# An antibody Fv series against a Steroidobacteraceae YokE-like PH domain-containing protein

## The starting interface

The starting design is a 225-residue Fv that sits across helices and adjoining loops of its target, a YokE-like PH domain-containing protein from Steroidobacteraceae. All structures and binding outcomes described here are computed predictions, not measurements.

Target sequence: MSDWPHSVIQAAVLQYIRSHLKQSDWSFTQLGVVHDALARVIQLNPGELCVVSCFIDGQRWYVMTTTRVFGIYRGTRFEFSPLHVRKCIWGDFKQEGRVQIEVAEVQLIGGDKVTLAYEAGFASIAPIYYERFWHTRYPTLPRD

Starting design: VH: EVTLKESGPALVKPTQTLTLTCTFSGFSLDTVFIGVGWIRQPPGKALEWLANILWLDLKQYNPSLKNRLTISKDTSKNQVVLTMTNMDPVDTATYYCARVDRGPFDVWGQGTMVTVSS VL: DIQMTQSPSSLSASVGDRVTITCLASEDIFIFLAWYQQKPGKAPKLLIYARSRLQSGVPSRFSGSGSGTDYTLTISSLQPEDFATYYCQQDFVLPLTFGGGTKVEIK

In silico complex, binder last:
Amino acid sequence: MSDWPHSVIQAAVLQYIRSHLKQSDWSFTQLGVVHDALARVIQLNPGELCVVSCFIDGQRWYVMTTTRVFGIYRGTRFEFSPLHVRKCIWGDFKQEGRVQIEVAEVQLIGGDKVTLAYEAGFASIAPIYYERFWHTRYPTLPRD
Amino acid sequence: EVTLKESGPALVKPTQTLTLTCTFSGFSLDTVFIGVGWIRQPPGKALEWLANILWLDLKQYNPSLKNRLTISKDTSKNQVVLTMTNMDPVDTATYYCARVDRGPFDVWGQGTMVTVSS
Amino acid sequence: DIQMTQSPSSLSASVGDRVTITCLASEDIFIFLAWYQQKPGKAPKLLIYARSRLQSGVPSRFSGSGSGTDYTLTISSLQPEDFATYYCQQDFVLPLTFGGGTKVEIK
Repeated sequence: MSDWPHSVIQAAVLQYIRSHLKQSDWSFTQLGVVHDALARVIQLNPGELCVVSCFIDGQRWYVMTTTRVFGIYRGTRFEFSPLHVRKCIWGDFKQEGRVQIEVAEVQLIGGDKVTLAYEAGFASIAPIYYERFWHTRYPTLPRD
Repeated sequence: EVTLKESGPALVKPTQTLTLTCTFSGFSLDTVFIGVGWIRQPPGKALEWLANILWLDLKQYNPSLKNRLTISKDTSKNQVVLTMTNMDPVDTATYYCARVDRGPFDVWGQGTMVTVSS
Repeated sequence: DIQMTQSPSSLSASVGDRVTITCLASEDIFIFLAWYQQKPGKAPKLLIYARSRLQSGVPSRFSGSGSGTDYTLTISSLQPEDFATYYCQQDFVLPLTFGGGTKVEIK
């Protein structure tokens, strides 16, 4: 997987995500492009392509690309490779009680933890299946 | 222990609607990546995927049968219901429900044979 | 739709033989491939997921390999209980699709 061109990786991950749900009216999450609110303030590495982006506000956003996940949660910047994720704890992704925003804990290989906010409900499929694609290729979580 | 069991009529007349119920235990449909799917197998033939219902009430249907299928759940009863309209003799098959766990079908019910004949 | 083509459709083998079954996808499925075993009159049983990951309780004589469009199930030393029909299935994209099956018979 890591030996593939960025365009092939992007297409594969997007195909995986899109096949498992219909895209609908998502408030904060976009597929295949850097969110409009972020496009003027972030820059991807040469050849790097966006798969999922989410902009809730200036203190809560992420971009998931063909090589990395980066963003901000409550003032703390984070950046990690999807290949280094050991486990994700997604919280209440089904949007109980009309809350549209949920928080995930990403546990990295080596013990570090990252917190990020994401759009709950059907939009949660995007970041969850992004992680699942990489986990299937490089499984770091046991099947429960 | 995870179990699933199919129930419904063994015989259906052409044009009638088939309703199958999957009663399961040992897991919750609220768990991420967990779901229940329906697969059928005509006598002596290969397996064919019909529909899934996943943890977000996300419903997925085989496009070749989409207009004929409806899947729903009743989490209070640990049941998933599949409805298939306009049955035809070619729909004669064993119908399975199975747990979806992060993609594959990891636990299957025993299956129920449905015969469609005049 | 991604078509899954299995070969052979049937084979005969003796206990102790090494058996290989192939599955070809019409498009890259990026190792999103499962293998199932089905005995007559029984439901399928998951053997392998994600190309090569063994399901809990499945004997280590079963293994999976491959990449891209070409995948293989191997039984390293066939046992009497392994006579069954085997199906591959891709779970990369919808619709989920199965191969046509490979019947393994005792010789």

Numbering is sequential along each chain and follows no antibody scheme. Heavy-chain V32, F33, W55, L56 and L58 cover a hydrophobic patch formed by target F93, F122, I125, I128 and Y129, while CDR-H3 meets target R132 and R143. Light-chain F30, F32 and F92 lie against a second patch around target A12, Y16 and F133. Each design is compared with the incumbent, the best design up to that point.

## The hydrophobic patches and their borders

The light-chain substitution A50K replaces a CDR-L2 alanine that only grazes target T136. The variant is predicted to show much weaker binding than the incumbent. It has no reliably modelled placement, but a long cationic side chain plausibly lacks room here and is unwelcome near target R132 and R137.

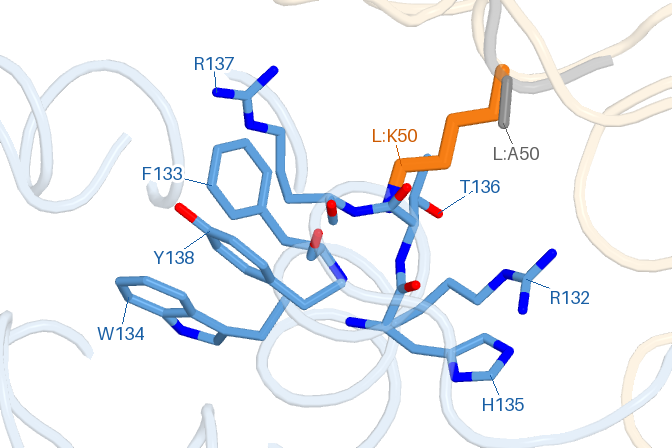
Light-chain A50K overlaid on the earlier pose near target T136 and R137, with the old side chain gray, the new one orange and target residues blue. These views use one predicted model apiece and draw its polar contacts as dashes; the text counts only contacts that most of the models share.

Heavy-chain D101R/R102W alters CDR-H3, where D101 forms a salt bridge and a backbone hydrogen bond with target R143. Heavy-chain R102 touches target R132 and R143, and its backbone hydrogen-bonds to the former. Against the incumbent, the pair likely loses on predicted binding. The new contacts are uncertain. Charge reversal beside target R143 may contribute, but its effect cannot be separated from that of the bulky tryptophan.

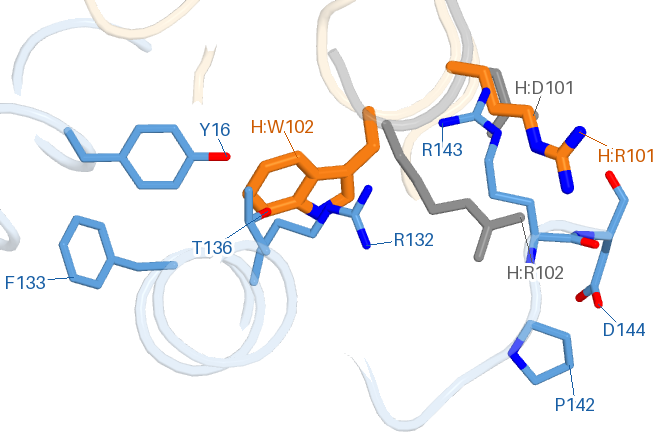
Heavy-chain D101R/R102W overlaid on the earlier pose near target R132 and R143.

Light-chain F30E changes a CDR-L1 ring that rests on target A12. Assuming the binder acquires it, the complex is predicted to be far less stable. No dependable binding geometry emerges, and the probable cost lies in putting a carboxylate on a nonpolar helix surface.

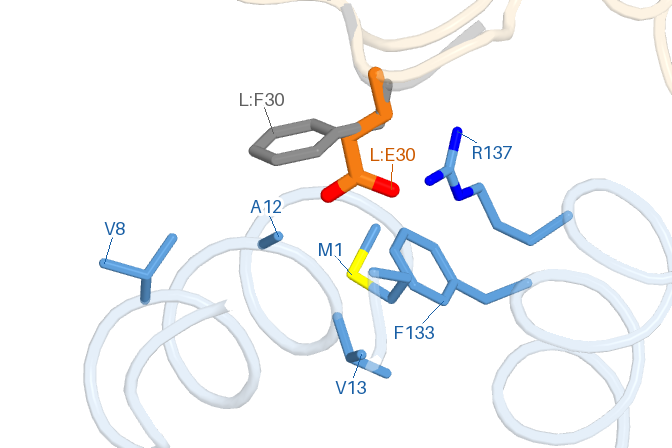
Light-chain F30E overlaid on the earlier pose near target V8, A12 and F133.

In CDR-H2, heavy-chain L56H replaces a leucine nestled against target F93, K94 and I125. Given this substitution, the variant is expected to fall far short of the incumbent in binding. Its orientation is unresolved, though a flat, polar imidazole seems a poor substitute for leucine on this greasy patch.

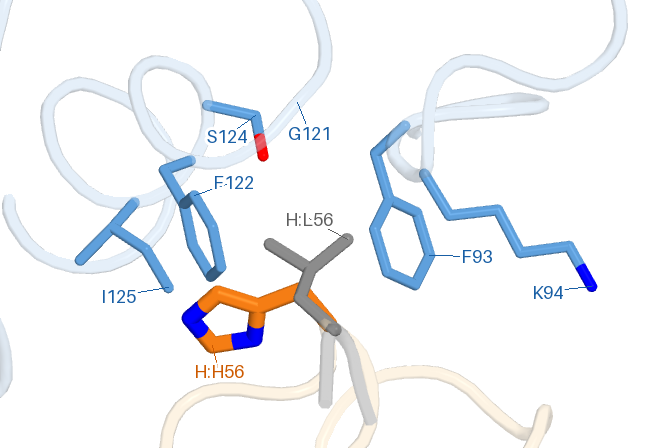
Heavy-chain L56H overlaid on the earlier pose near target F93, K94 and I125.

Light-chain I31L exchanges isomers at a CDR-L1 position touching target R137. The variant is predicted to bind more strongly than the incumbent, and I31L is carried forward. Leucine touches the same arginine, so the contacts do not explain the gain. Moving the branch point away from the backbone may ease the local fit.

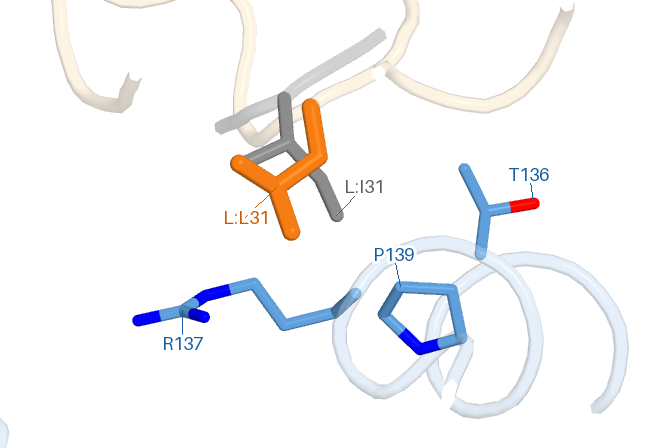
Light-chain I31L beside target T136, R137 and P139.

## The target loops and the CDR-H2 edge

Heavy-chain V32F is combined with light-chain R53V. The original valine, in CDR-H1, contacts target F93, while the CDR-L2 arginine lies against target P139 and hydrogen-bonds to the backbone of target L141. Against the incumbent, this design is expected to lose heavily on binding. It cannot be placed with confidence. Crowding by the new ring, loss of the hydrogen bond, or both could be responsible.

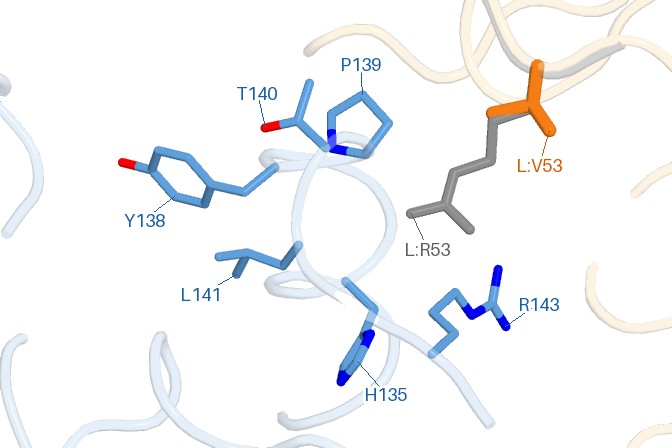
Light-chain R53V overlaid on the earlier pose near target P139 and L141.

Heavy-chain D57V replaces a CDR-H2 aspartate that makes no persistent contact with the target. With valine here, the complex is predicted to be much less stable. No clear binding mode results, and the contacts offer no explanation. The aspartate may help shape the loop that presents heavy-chain W55, L56 and L58.

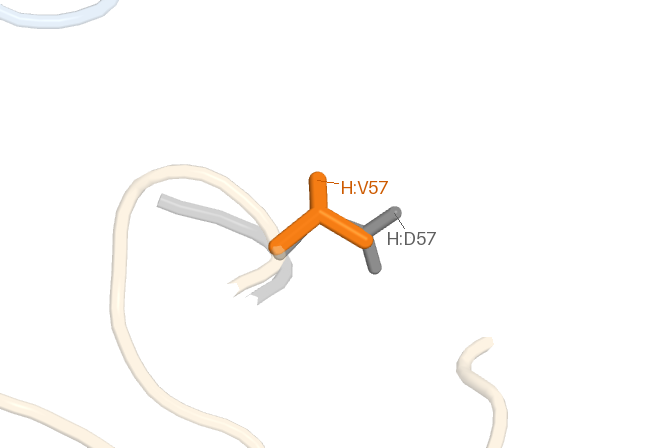
Heavy-chain D57V overlaid on the earlier pose, with no target residue near enough to draw.

## The light-chain face

Light-chain V93G changes a CDR-L3 valine lying against target Q15 and S19. Given glycine, the variant is expected to bind far less well than the incumbent. Its placement is doubtful. Glycine offers no side chain to the helix and may also loosen the loop that holds light-chain F92 and L94.

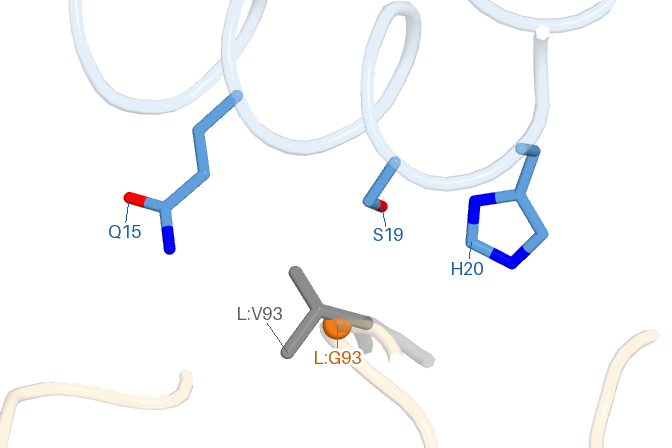
Light-chain V93G beside target Q15, S19 and H20.

Light-chain R53M changes only the arginine that meets target P139 and the L141 backbone. The variant is predicted to show much weaker binding than the incumbent. Its contacts cannot be assigned, but methionine keeps a long side chain while giving up the hydrogen-bond donors, which suggests that arginine's polar tip matters.

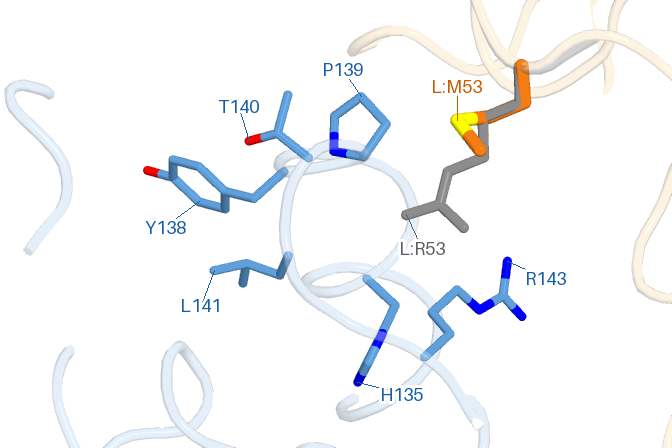
Light-chain R53M overlaid on the earlier pose near target P139, L141 and R143.

Light-chain F32H swaps the CDR-L1 ring seated among target Y16, F133 and T136. Against the incumbent, it loses on computed binding by a wide margin. No convincing complex is modelled. Histidine is smaller and more polar, and probably fills this aromatic niche less well.

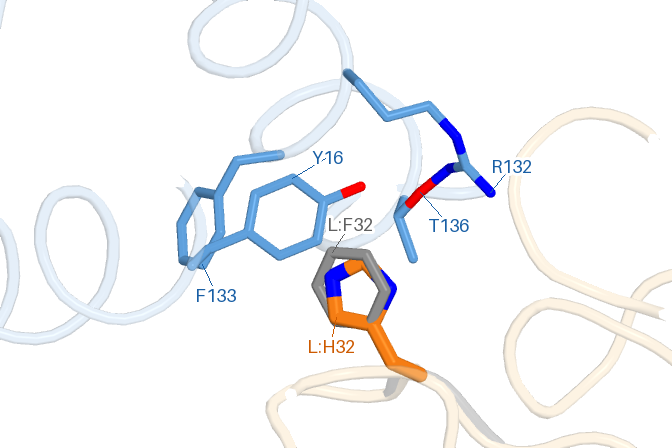
Light-chain F32H overlaid on the earlier pose near target Y16, F133 and T136.

Light-chain F92W enlarges the CDR-L3 ring that contacts target A12, Q15, Y16 and F133. Assuming the binder acquires tryptophan, the complex is predicted to be far less stable. The resulting arrangement is uncertain. Since both residues are aromatic, the site appears to select for size and shape as well.

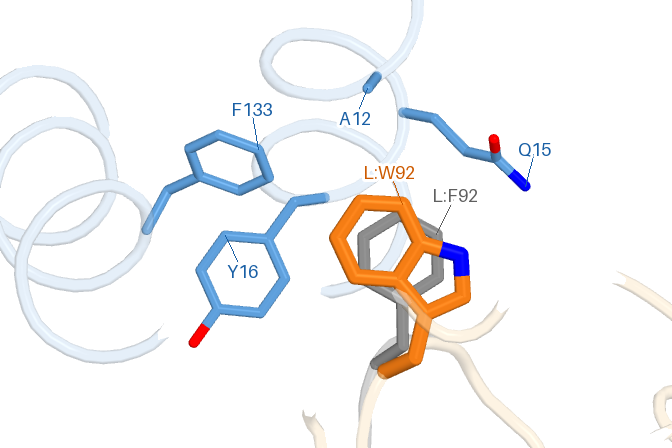
Light-chain F92W among target A12, Q15, Y16 and F133.

## The heavy-chain face and the basic rim

Heavy-chain R102I replaces the CDR-H3 arginine that touches target R132, hydrogen-bonds to it through the backbone, and sits close to the like charge of target R143. Given isoleucine, the variant is expected to surpass the incumbent in binding, and R102I is carried forward.

Isoleucine preserves both interactions with target R132, so relief of charge repulsion is the likely benefit. The earlier D101R/R102W design also removed this arginine, but introduced another next door. Elsewhere, heavy-chain Q60 gains a hydrogen bond to the target H20 backbone and light-chain L94 reaches the same histidine. Target K94 loses its salt bridge with heavy-chain D30 and its contact with heavy-chain L56.

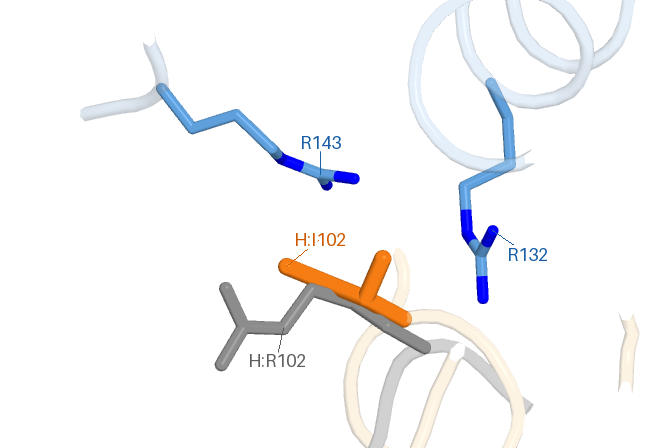
Heavy-chain R102I beside target R132 and R143.

Heavy-chain F33E/L56I changes a CDR-H1 phenylalanine lying on target I128, Y129 and R132, together with the leucine now touching target F93, F122 and I125. The variant is predicted to show stronger binding than the incumbent, and both substitutions are kept.

The glutamate gives up target Y129 but stays against I128 and R132, forming a salt bridge with the latter. The isoleucine retains the leucine's partners, while heavy-chain V32 loses a contact with target I128. The salt bridge is an appealing explanation, although neither substitution is tested alone.

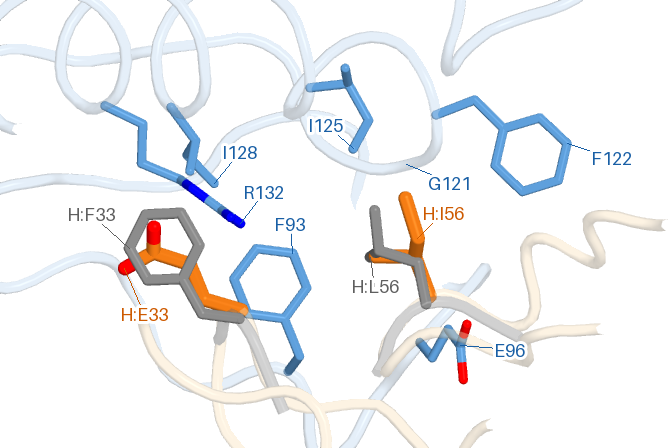
Heavy-chain F33E/L56I with target F93, F122, I125, I128 and R132.

Heavy-chain D30Y replaces a CDR-H1 aspartate that leans on target K94. Against the incumbent, it roughly ties on predicted binding and is not adopted. Tyrosine reaches target E96 as well as K94, but heavy-chain E33 loses its contact and salt bridge with target R132. The gain and loss may cancel.

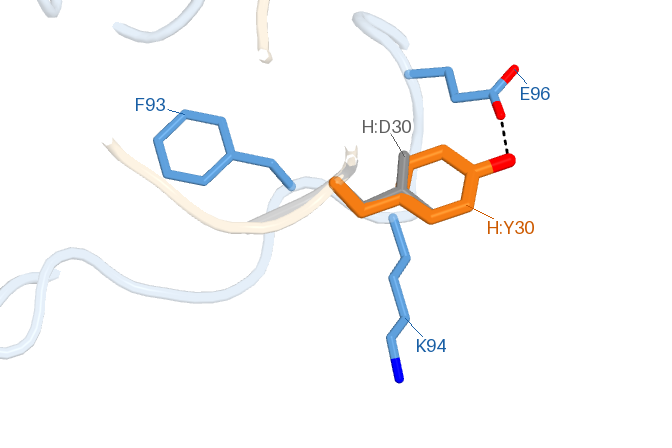
Heavy-chain D30Y beside target F93, K94 and E96.

## CDR-H2 and the light-chain loops

Heavy-chain I56E is paired with light-chain L94Y. The isoleucine contacts target F93, F122 and I125, while the CDR-L3 leucine touches target S19 and H20 and makes a backbone hydrogen bond to the serine. Assuming the binder acquires both, the complex is predicted to be much less stable.

The glutamate makes no lasting target contact, and the tyrosine keeps the hydrogen bond and the histidine contact but no longer nestles against the serine. Several nearby heavy-chain contacts rearrange. Withdrawal from the hydrophobic patch would agree with the heavy-chain L56H result, though the tyrosine may share responsibility.

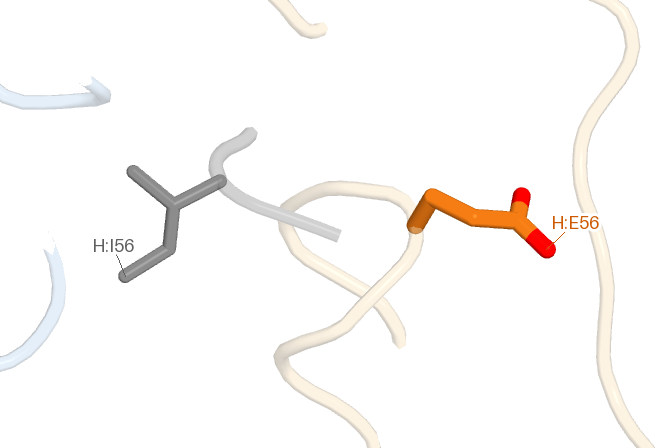
Heavy-chain I56E with the old binder overlaid on the new pose and no target residue near enough to draw.

Heavy-chain D57F accompanies light-chain R53L. The aspartate now brushes target E96 and F122. The arginine rests on target P139, near R143, and hydrogen-bonds to the backbone of target P139 and L141. Given both substitutions, the variant is expected to fall far short of the incumbent in binding.

The Fv shifts, with the phenylalanine meeting target K94 and F122 and heavy-chain E33 losing its salt bridge. The leucine still touches target P139 but cannot supply the hydrogen bonds. Substitutions at each position have already fared badly alone, so either could contribute.

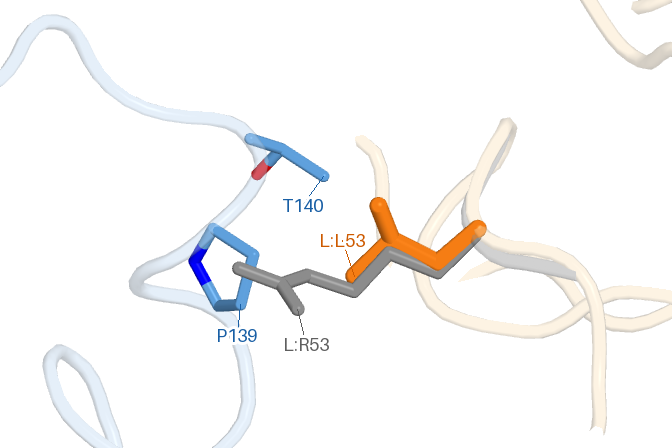
Light-chain R53L near target P139 and T140, with the old binder overlaid on the new pose.

Light-chain F30Y adds a hydroxyl to the ring that now contacts target W4, A12 and F133. The variant is predicted to show binding on par with the incumbent, which is retained. Tyrosine keeps the same partners, although heavy-chain E33 fits less closely against target R132. Together with light-chain F30E, this suggests that the ring does the work and the hydroxyl adds little.

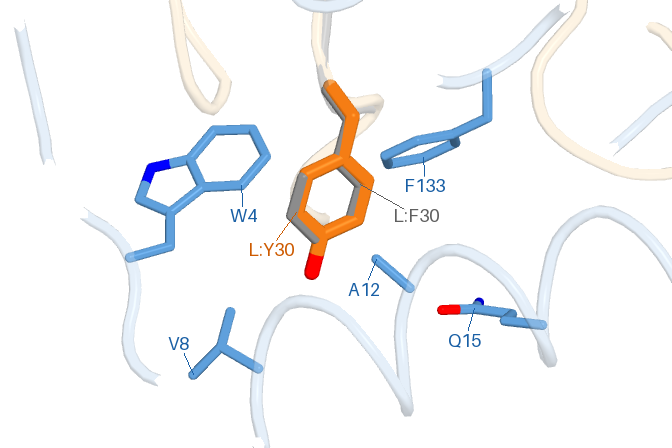
Light-chain F30Y beside target W4, A12 and F133.

## The whole interface

The best design carries heavy-chain F33E/L56I/R102I and light-chain I31L. It is predicted to bind far better than the starting design, and its interface is modelled with confidence.

Best design: VH: EVTLKESGPALVKPTQTLTLTCTFSGFSLDTVEIGVGWIRQPPGKALEWLANILWIDLKQYNPSLKNRLTISKDTSKNQVVLTMTNMDPVDTATYYCARVDIGPFDVWGQGTMVTVSS VL: DIQMTQSPSSLSASVGDRVTITCLASEDIFLFLAWYQQKPGKAPKLLIYARSRLQSGVPSRFSGSGSGTDYTLTISSLQPEDFATYYCQQDFVLPLTFGGGTKVEIK

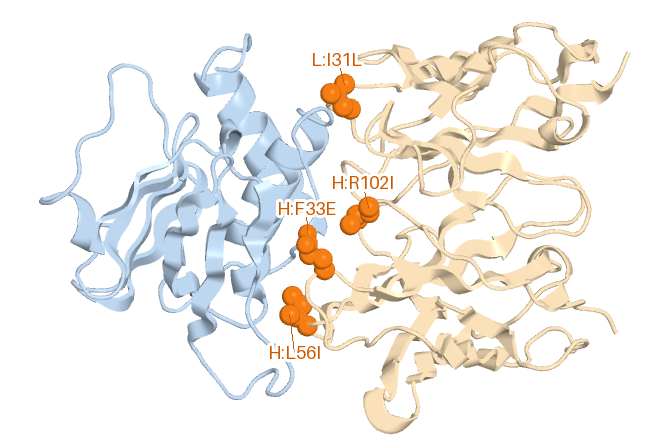
The whole final complex, with the target pale blue, the binder pale orange and side chains that differ from the start as orange spheres.

The predictions favor close-fitting nonpolar side chains on both hydrophobic patches. Heavy-chain V32, W55, I56 and L58 cover the area around target F93, F122 and I125, with leucine or isoleucine suiting position 56. Around target A12, Y16 and F133, the preference is for phenylalanine at light-chain 32 and 92, and phenylalanine or tyrosine at light-chain 30. Light-chain V93 and L94 extend the contact along the target helix, and leucine is preferred to isoleucine at light-chain 31.

Near target R132 and R143, the predictions favor a neutral aliphatic residue over arginine at heavy-chain 102, even though it is not among the main contacts of the final model. Glutamate at heavy-chain 33 complements this basic rim, but its support comes from a paired substitution. Light-chain R53 is worth keeping despite the nearby positive charge, probably for its hydrogen bonds to the target backbone, as are light-chain A50 and heavy-chain D57 despite their modest contacts.

The predictions disfavor added positive charge beside the target's arginines, histidine or glutamate within the hydrophobic patches, a larger ring at light-chain 92 and glycine at light-chain 93.